# Docking a helical minibinder on a DUF302 domain

A helical protein surface is awkward to grip. Small side chains such as alanine offer little area to bury, charged ones are already comfortable in water, and backbone carbonyls are mostly available only near the ends of helices. A binder has to collect modest nonpolar and polar contacts and fit them all into one pose. That is the problem posed by this target, a bacterial DUF302 domain-containing protein, and the starting point is an 82-residue minibinder.

Target sequence: MTGGSSTMAPHSDRGIIDERSRHSVEQTVQSLTALLHAKGVTLFALVDHSGEAAKIGMTMPPTKLLIFGNPKAGTPLMLAAPSVAIDLPLKILVWEDARGRTWLSYNSPAYLQERHGVPQALLPNIAVVETLARAAGE

Starting binder sequence: MKYKLSKKEIFKLKVLYRLAKIQFKEGFSDEELQKDAEEAIKEFAKDNKDSKDAKKIVKKLLALLKKEDFKKIKELFKKVLK

The predicted pose of the binder on its target:
Amino acid sequence: MTGGSSTMAPHSDRGIIDERSRHSVEQTVQSLTALLHAKGVTLFALVDHSGEAAKIGMTMPPTKLLIFGNPKAGTPLMLAAPSVAIDLPLKILVWEDARGRTWLSYNSPAYLQERHGVPQALLPNIAVVETLARAAGE
Amino acid sequence: MKYKLSKKEIFKLKVLYRLAKIQFKEGFSDEELQKDAEEAIKEFAKDNKDSKDAKKIVKKLLALLKKEDFKKIKELFKKVLK
Repeated sequence: MTGGSSTMAPHSDRGIIDERSRHSVEQTVQSLTALLHAKGVTLFALVDHSGEAAKIGMTMPPTKLLIFGNPKAGTPLMLAAPSVAIDLPLKILVWEDARGRTWLSYNSPAYLQERHGVPQALLPNIAVVETLARAAGE
Repeated sequence: MKYKLSKKEIFKLKVLYRLAKIQFKEGFSDEELQKDAEEAIKEFAKDNKDSKDAKKIVKKLLALLKKEDFKKIKELFKKVLK
């Protein structure tokens, strides 16, 4: 059983990895978008949660979800572990906490592997999410 | 400095440099780094084919990458990114 931790990460024990960004939400999203393009990875959607709240007169800190992938990485995963499709395409949440700190949050590759029985050989196909998050926050 | 790049071009190069640094820190092999860097530089070239200075940087980066001269690659990025 995972319990309380000395880590400062918001969701460290729930299959979510939280990476601190050195930049604002806007800057982090711009960097991540550029990284995805540079890697030939399709950005399928940007869900602007805080922007949608503003449209109906509600306020929340900046919160944006980027949904991305490519069939070269995703197809072998789904063939080997069909249920993984419920958690694909890969996604990264970029958000600001109550103290004004910016985070990138995503499903850990280990969580996805255990949840769906992803073969070890295919783990690199989902581990790219960590590299992208770290680079976008750096 | 000989290179006059737009703010958008500089930003794209900064992002590529950050990715390479993280990949190196994560222990990517020289072959993986070279392949990934070449693909990313070619994508940058496609996005900036109308920029004379971007073409010069791409040509120099690809030549240095083929020679595996990573010290000079780092120096070129420092010069371009200030």

Every structure and verdict here comes from computation, and no affinity has been measured. Each variant is built on the reference, the best design up to that point, and compared with it. Edits always refer to binder residues.

## The middle of the binder's first helix

The starting design has no reliably predicted placement on the target, so binder Ile22 has no contacts that can be assigned. I22W replaces it with a large aromatic ring. The predicted binding verdict is unfavorable, and the starting design remains the reference. The variant has no dependable placement either, which leaves no contacts to explain the decline.

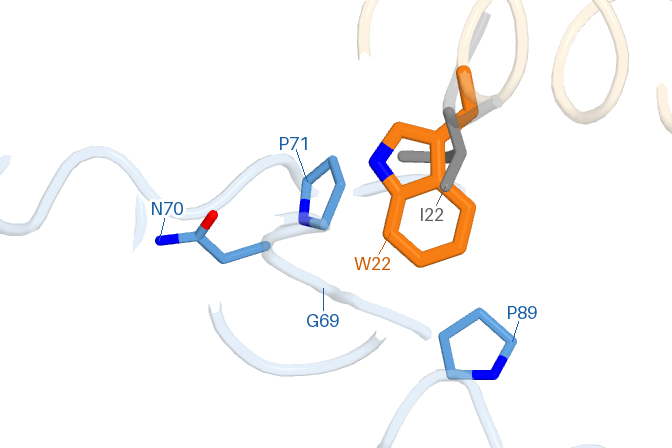
I22W near target Gly69, Asn70, Pro71 and Pro89, with the old binder laid onto the new pose; in the close-ups, the old side chain is gray, the new one orange and target residues blue. The close-ups each come from a single predicted structure, whose polar contacts are dashed; the text follows the consensus of the predictions, so the two can differ.

V15M changes another residue on the same helix, also without assignable contacts. In the modelled complex this edit enhances affinity, and the variant becomes the reference. A defined pose now appears, with binder Met15 lying against target Ser31, Ala34 and Leu35. Methionine is longer and more flexible than valine, and it plausibly reaches across this shallow, largely nonpolar patch where valine falls short.

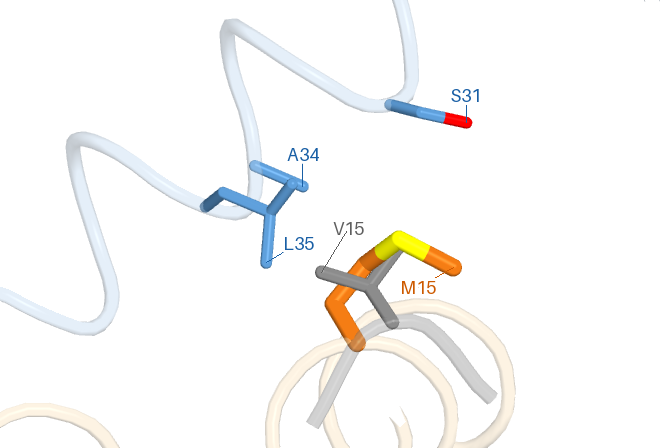
V15M with target Ser31, Ala34 and Leu35.

## The target's C-terminal helix

R18K keeps a positive charge but changes the group that carries it. Binder Arg18 donates hydrogen bonds to the backbone of target Ala135, Ala136 and Glu138, and rests against Ala135 and Glu138. Relative to the reference, R18K is predicted to bind far worse, and the pose becomes uncertain. Charge alone is evidently not enough. Arginine's flat guanidinium group can serve several carbonyls at the end of a helix, an arrangement that lysine's shorter side chain and single amine probably cannot reproduce.

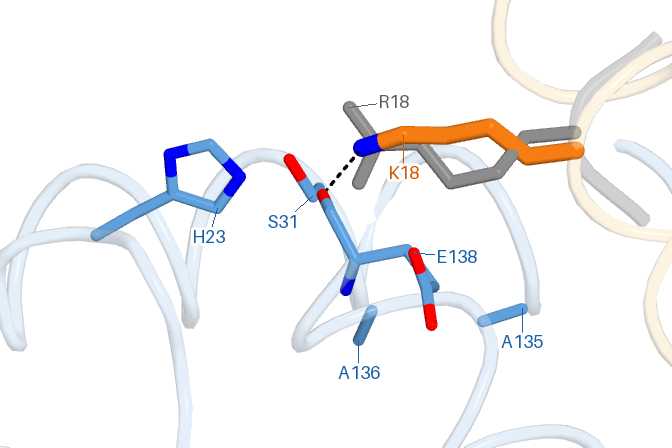
R18K with target His23, Ser31, Ala135, Ala136 and Glu138.

F11L and E26K alter opposite ends of the contact strip on the first helix. Binder Phe11 covers target Gln30, Ser31 and Ala34, while binder Glu26 touches and hydrogen-bonds to target Thr131 and forms a salt bridge with target Arg134. The computed verdict on the pair is unfavorable, and no trustworthy pose remains. Leucine offers less flat surface than phenylalanine, and lysine would put a positive charge beside Arg134. Either could be responsible.

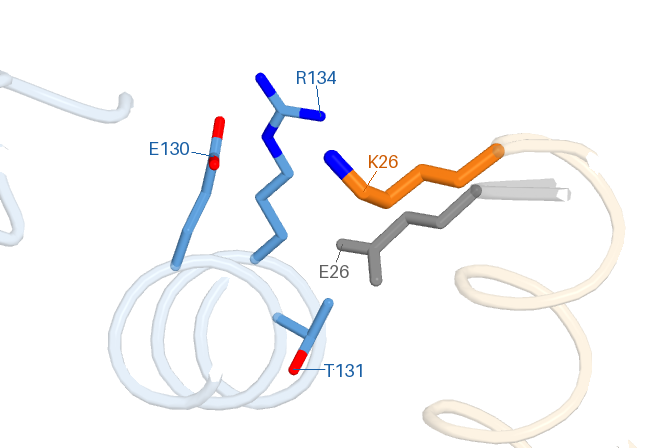
E26K with target Glu130, Thr131 and Arg134.

## The surface around target Ala38 and Lys39

L19I and Q23L come together. Binder Leu19 leans on target Lys39, and binder Gln23 only grazes target Lys39 and Thr131. The combination is predicted to reduce affinity sharply, and the binder loses its defined placement. Isoleucine branches closer to the backbone than leucine, while leucine at position 23 removes a polar group near a charge. Both are plausible costs, but this variant cannot separate them.

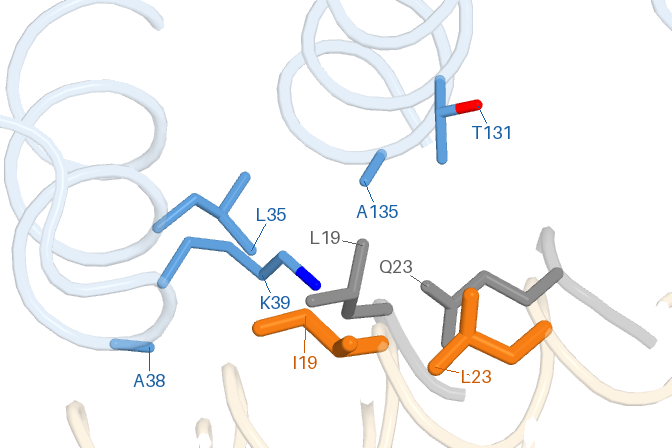
L19I and Q23L, laid onto the earlier design's pose, with target Leu35, Ala38, Lys39, Thr131 and Ala135.

L16A trims a binder leucine that makes only light contact with target Ala38. Compared with the reference, it is expected to bind far worse, and its position on the target is unresolved. So faint a contact does not explain so large a loss. Leu16 may help support the binder's own helices, though that is an inference.

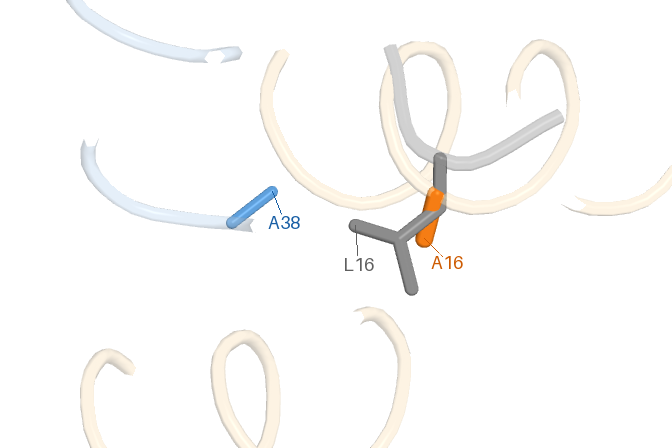
L16A, laid onto the earlier design's pose, with target Ala38.

M15L and L19E change binder Met15, which covers target Ser31, Ala34 and Leu35, and binder Leu19, which lies along target Lys39. The predicted verdict is strongly unfavorable, with no reliable pose. A glutamate near a lysine can look attractive, but much of a lysine side chain is hydrocarbon, and that may be the part Leu19 uses. Leucine at position 15 also has less reach than methionine, so the loss cannot be assigned to one edit.

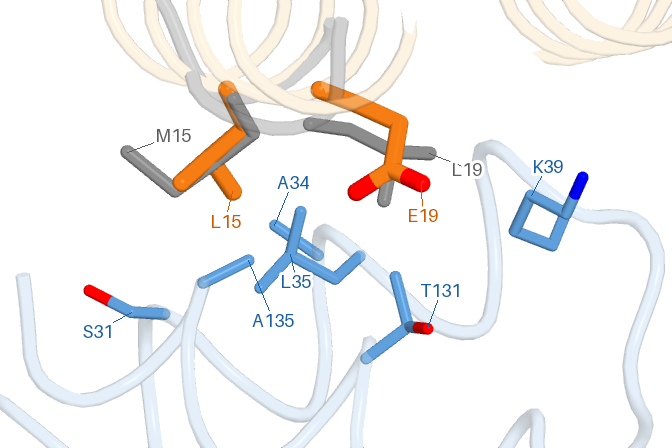
M15L and L19E, laid onto the earlier design's pose, with target Ser31, Ala34, Leu35, Lys39, Thr131 and Ala135.

E43R reverses a charge on the binder's second helix, where Glu43 just brushes target His37 and Ala38. In the modelled complex this edit greatly enhances affinity, and the reference now carries V15M and E43R. Binder Arg43 hydrogen-bonds to the backbone of target Ala38 and settles against Gly40. The target helix gives way to a loop here, and the C-terminal end of a helix presents free carbonyls and a partial negative charge. That probably suits arginine much better than glutamate, and it echoes the role of binder Arg18.

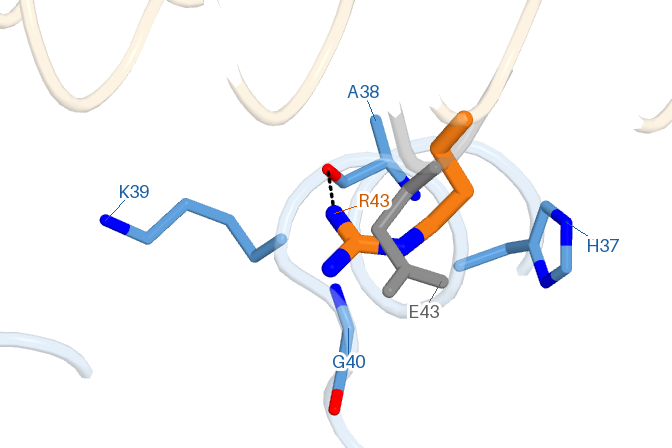
E43R with target His37, Ala38, Lys39 and Gly40.

## Along the target helix from Gln30 to Lys39

F11M and L16V substitute two nonpolar binder residues. In the current reference, Phe11 sits on target Gln30 and Ala34, and Leu16 skims target Ala38. The variant is predicted to bind far worse than the reference. Met11 makes only a glancing contact with target Ser31, Val16 still skims Ala38, and binder Arg18 loses its hydrogen bond to the backbone of target Ala136. The missing ring may loosen this end of the interface, but L16A has already shown that position 16 is sensitive too.

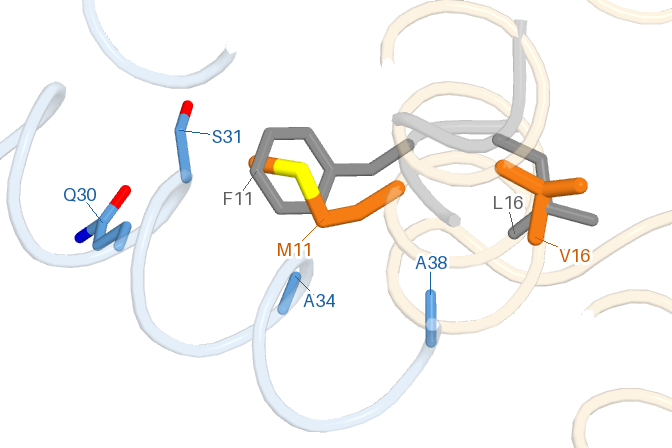
F11M and L16V with target Gln30, Ser31, Ala34 and Ala38.

D36V and D47F make two acidic residues on the second helix nonpolar. Binder Asp36 forms a salt bridge with target Lys39, and binder Asp47 touches and hydrogen-bonds to target His37. The computed verdict is strongly unfavorable, and the complex no longer has a dependable arrangement. Neither replacement can accept a hydrogen bond with its side chain, so these target residues probably prefer polar partners, although the share of each edit is unknown.

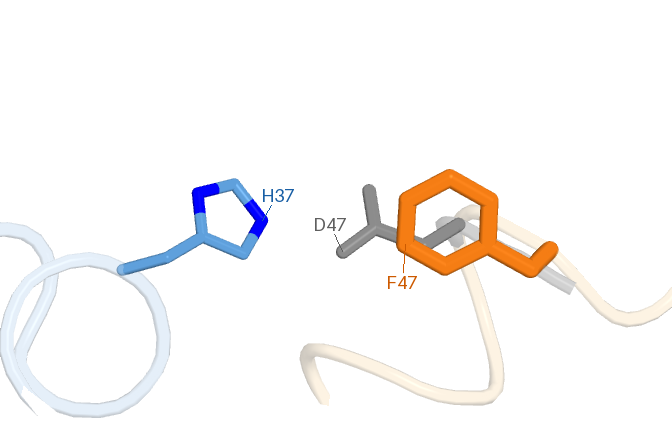
D47F, laid onto the earlier design's pose, with target His37.

## Binder positions 18 and 19 and their neighbors

F11Q and R18Y replace binder Phe11, on target Gln30 and Ala34, and binder Arg18, which now hydrogen-bonds to the backbone of target Ala135 and Ala136 and contacts Ala135 and Glu138. Together they are predicted to reduce affinity heavily, and the pose is again uncertain. Glutamine gives up the aromatic face, while tyrosine offers one uncharged hydroxyl in place of a guanidinium group. Both changes could contribute.

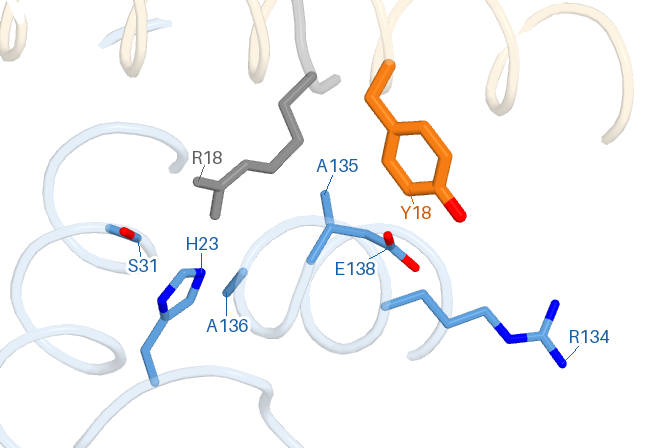
R18Y with target His23, Ser31, Arg134, Ala135, Ala136 and Glu138.

R18L changes that arginine alone, putting a nonpolar side chain where it meets target Ala135, Ala136 and Glu138. Relative to the reference, it is expected to bind worse. Leu18 still rests on Glu138, but the backbone hydrogen bonds are gone, which likely accounts for the decline. The milder penalty than for R18K does not establish that leucine is preferable to lysine, because that edit was made before Arg43 was present.

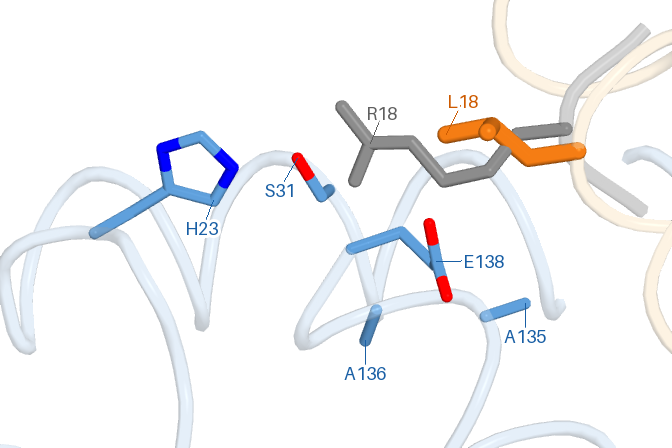
R18L with target His23, Ser31, Ala135, Ala136 and Glu138.

L19V shortens the binder leucine that lies against target Lys39. Its predicted binding verdict is strongly unfavorable. Val19 keeps the Lys39 contact and adds one with target Leu35, yet binder Arg18 loses its hydrogen bond to the backbone of target Ala136. A smaller side chain may seat the helix differently, gaining a neighbor locally while disturbing the polar anchor next door.

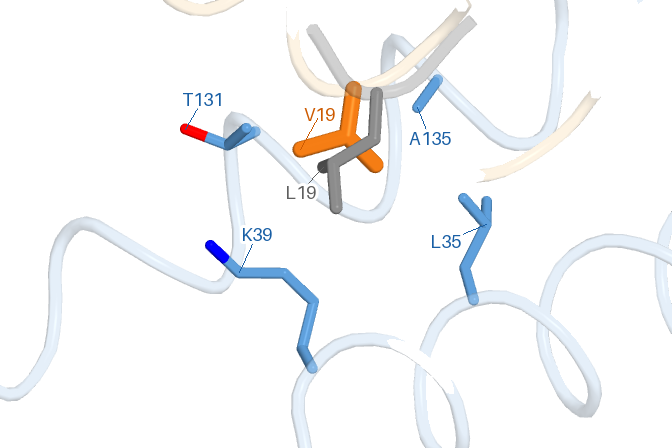
L19V with target Leu35, Lys39, Thr131 and Ala135.

L19A cuts the same Lys39-facing leucine back to a methyl group. The modelled effect is a large reduction in affinity. Ala19 still touches Lys39, and binder Arg43 gains hydrogen bonds to the backbone of target His37 and Lys39. However, binder Arg18 loses its contact with target Ala135 and its bond to Ala136, and binder Ile22 comes away from target Arg134. The binder seems to shift away from the target's C-terminal helix. Since alanine favors helices and still fails, leucine's size and shape probably matter here, a reading that also fits the valine, isoleucine and glutamate variants.

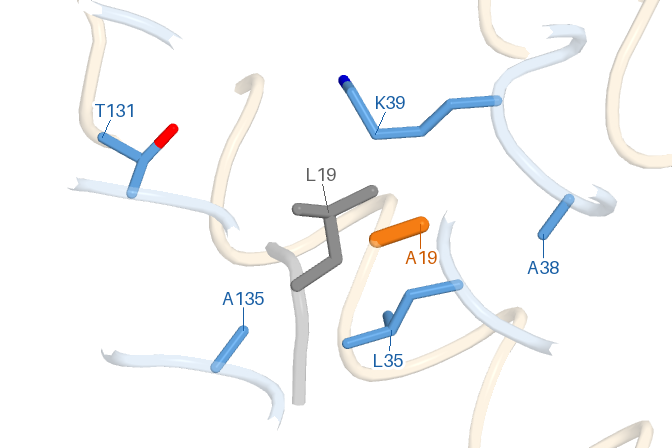
L19A with target Leu35, Ala38, Lys39, Thr131 and Ala135.

R18A and A40I shrink one side chain and enlarge another. Binder Arg18 holds the backbone of target Ala135 and Ala136, and binder Ala40 is in faint contact with target Ala38. The pair is predicted to bind far worse than the reference. Ile40 and binder Arg43 now both press on Ala38, but Ala18 hardly reaches Ala135 and Glu138, and binder Met15 loses target Ala34. Removing the arginine's hydrogen bonds is a likely cost, consistent with the other edits at position 18, though the extra bulk at 40 may also displace the binder.

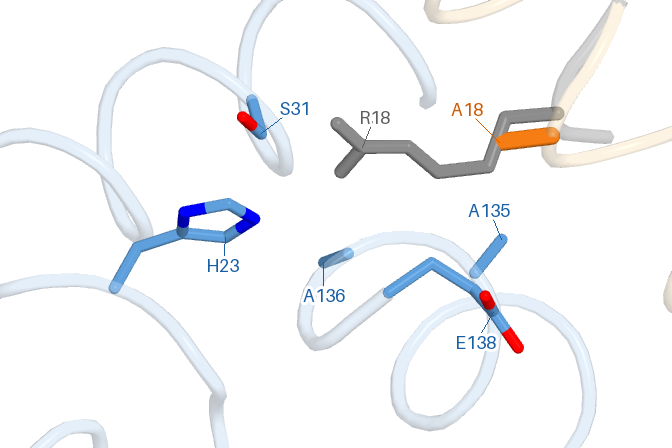
R18A with target His23, Ser31, Ala135, Ala136 and Glu138.

## The far end of the binder's first helix

K25V replaces a binder lysine that forms a salt bridge with target Glu138. The computed verdict is unfavorable. Val25 has no persistent target contact. Binder Lys21 takes over the salt bridge, binder Arg18 gains a hydrogen bond to target His23, and binder Leu19 reaches target Leu35. Meanwhile binder Glu26 loses its hold on target Thr131, and binder Met15 loses target Ala34. The substitute contacts apparently do not repay these losses, which suggests that Lys25 helps set the position of the helix.

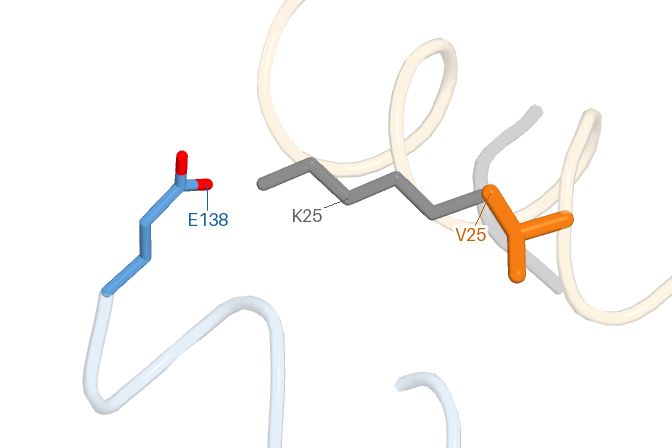
K25V with target Glu138.

I22T and Q23E change adjacent binder residues. Ile22 contacts target Thr131, Arg134, Ala135 and Glu138, while Gln23 only grazes target Lys39 and Thr131. In the modelled complex the pair enhances affinity, and this variant becomes the reference. Thr22 keeps a smaller footprint, on Arg134 and Ala135, and Glu23 forms a salt bridge with Lys39. The new charge pairing is an appealing explanation, and threonine may suit its polar surroundings, but neither edit is tested alone.

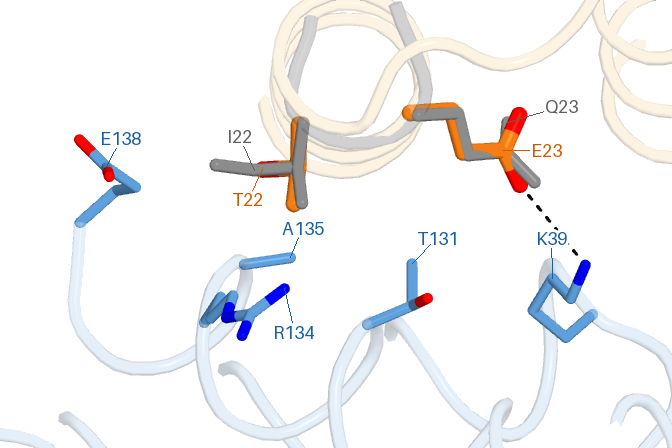
I22T and Q23E with target Lys39, Thr131, Arg134, Ala135 and Glu138.

## What the target asks of a binder

The best design carries V15M, I22T, Q23E and E43R. It has a confidently modelled interface and is predicted to bind far better than the starting design.

Final binder sequence: MKYKLSKKEIFKLKMLYRLAKTEFKEGFSDEELQKDAEEAIKRFAKDNKDSKDAKKIVKKLLALLKKEDFKKIKELFKKVLK

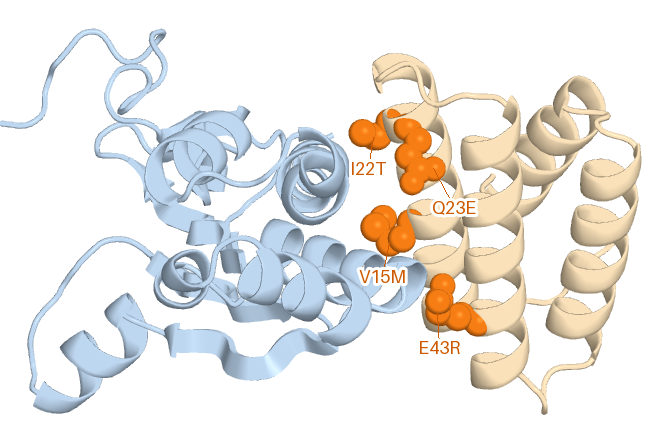
The final complex, with the target in pale blue, the binder in pale orange and the side chains that differ from the start as orange spheres.

The predictions favor a nonpolar strip along the binder's first helix. It consists of Phe11 over target Gln30, Ser31 and Ala34, a long, flexible Met15 reaching target Leu35, and Leu19 against target Lys39. Binder Leu16 is worth keeping despite its slight contact. Shortening the leucines at 16 or 19 is strongly disfavored, and no variant that replaces Phe11 improves, although each also carries another edit.

They also favor arginines at binder positions 18 and 43, each donating hydrogen bonds to the backbone at the end of a target helix, around Ala135 and Ala136 for the first and Ala38 for the second. Lysine is a poor predicted substitute at 18.

Around these anchors, the favored design pairs binder Glu23 and Asp36 with target Lys39, binder Glu26 with target Thr131 and Arg134, binder Lys25 with target Glu138, and binder Asp47 with target His37. Small side chains serve at binder positions 22 and 40. Apart from Lys25, the support for these choices comes from paired edits. The predictions argue against exchanging these polar partners for hydrophobic residues, and against accepting a new local contact at the cost of the Arg18 hydrogen bonds.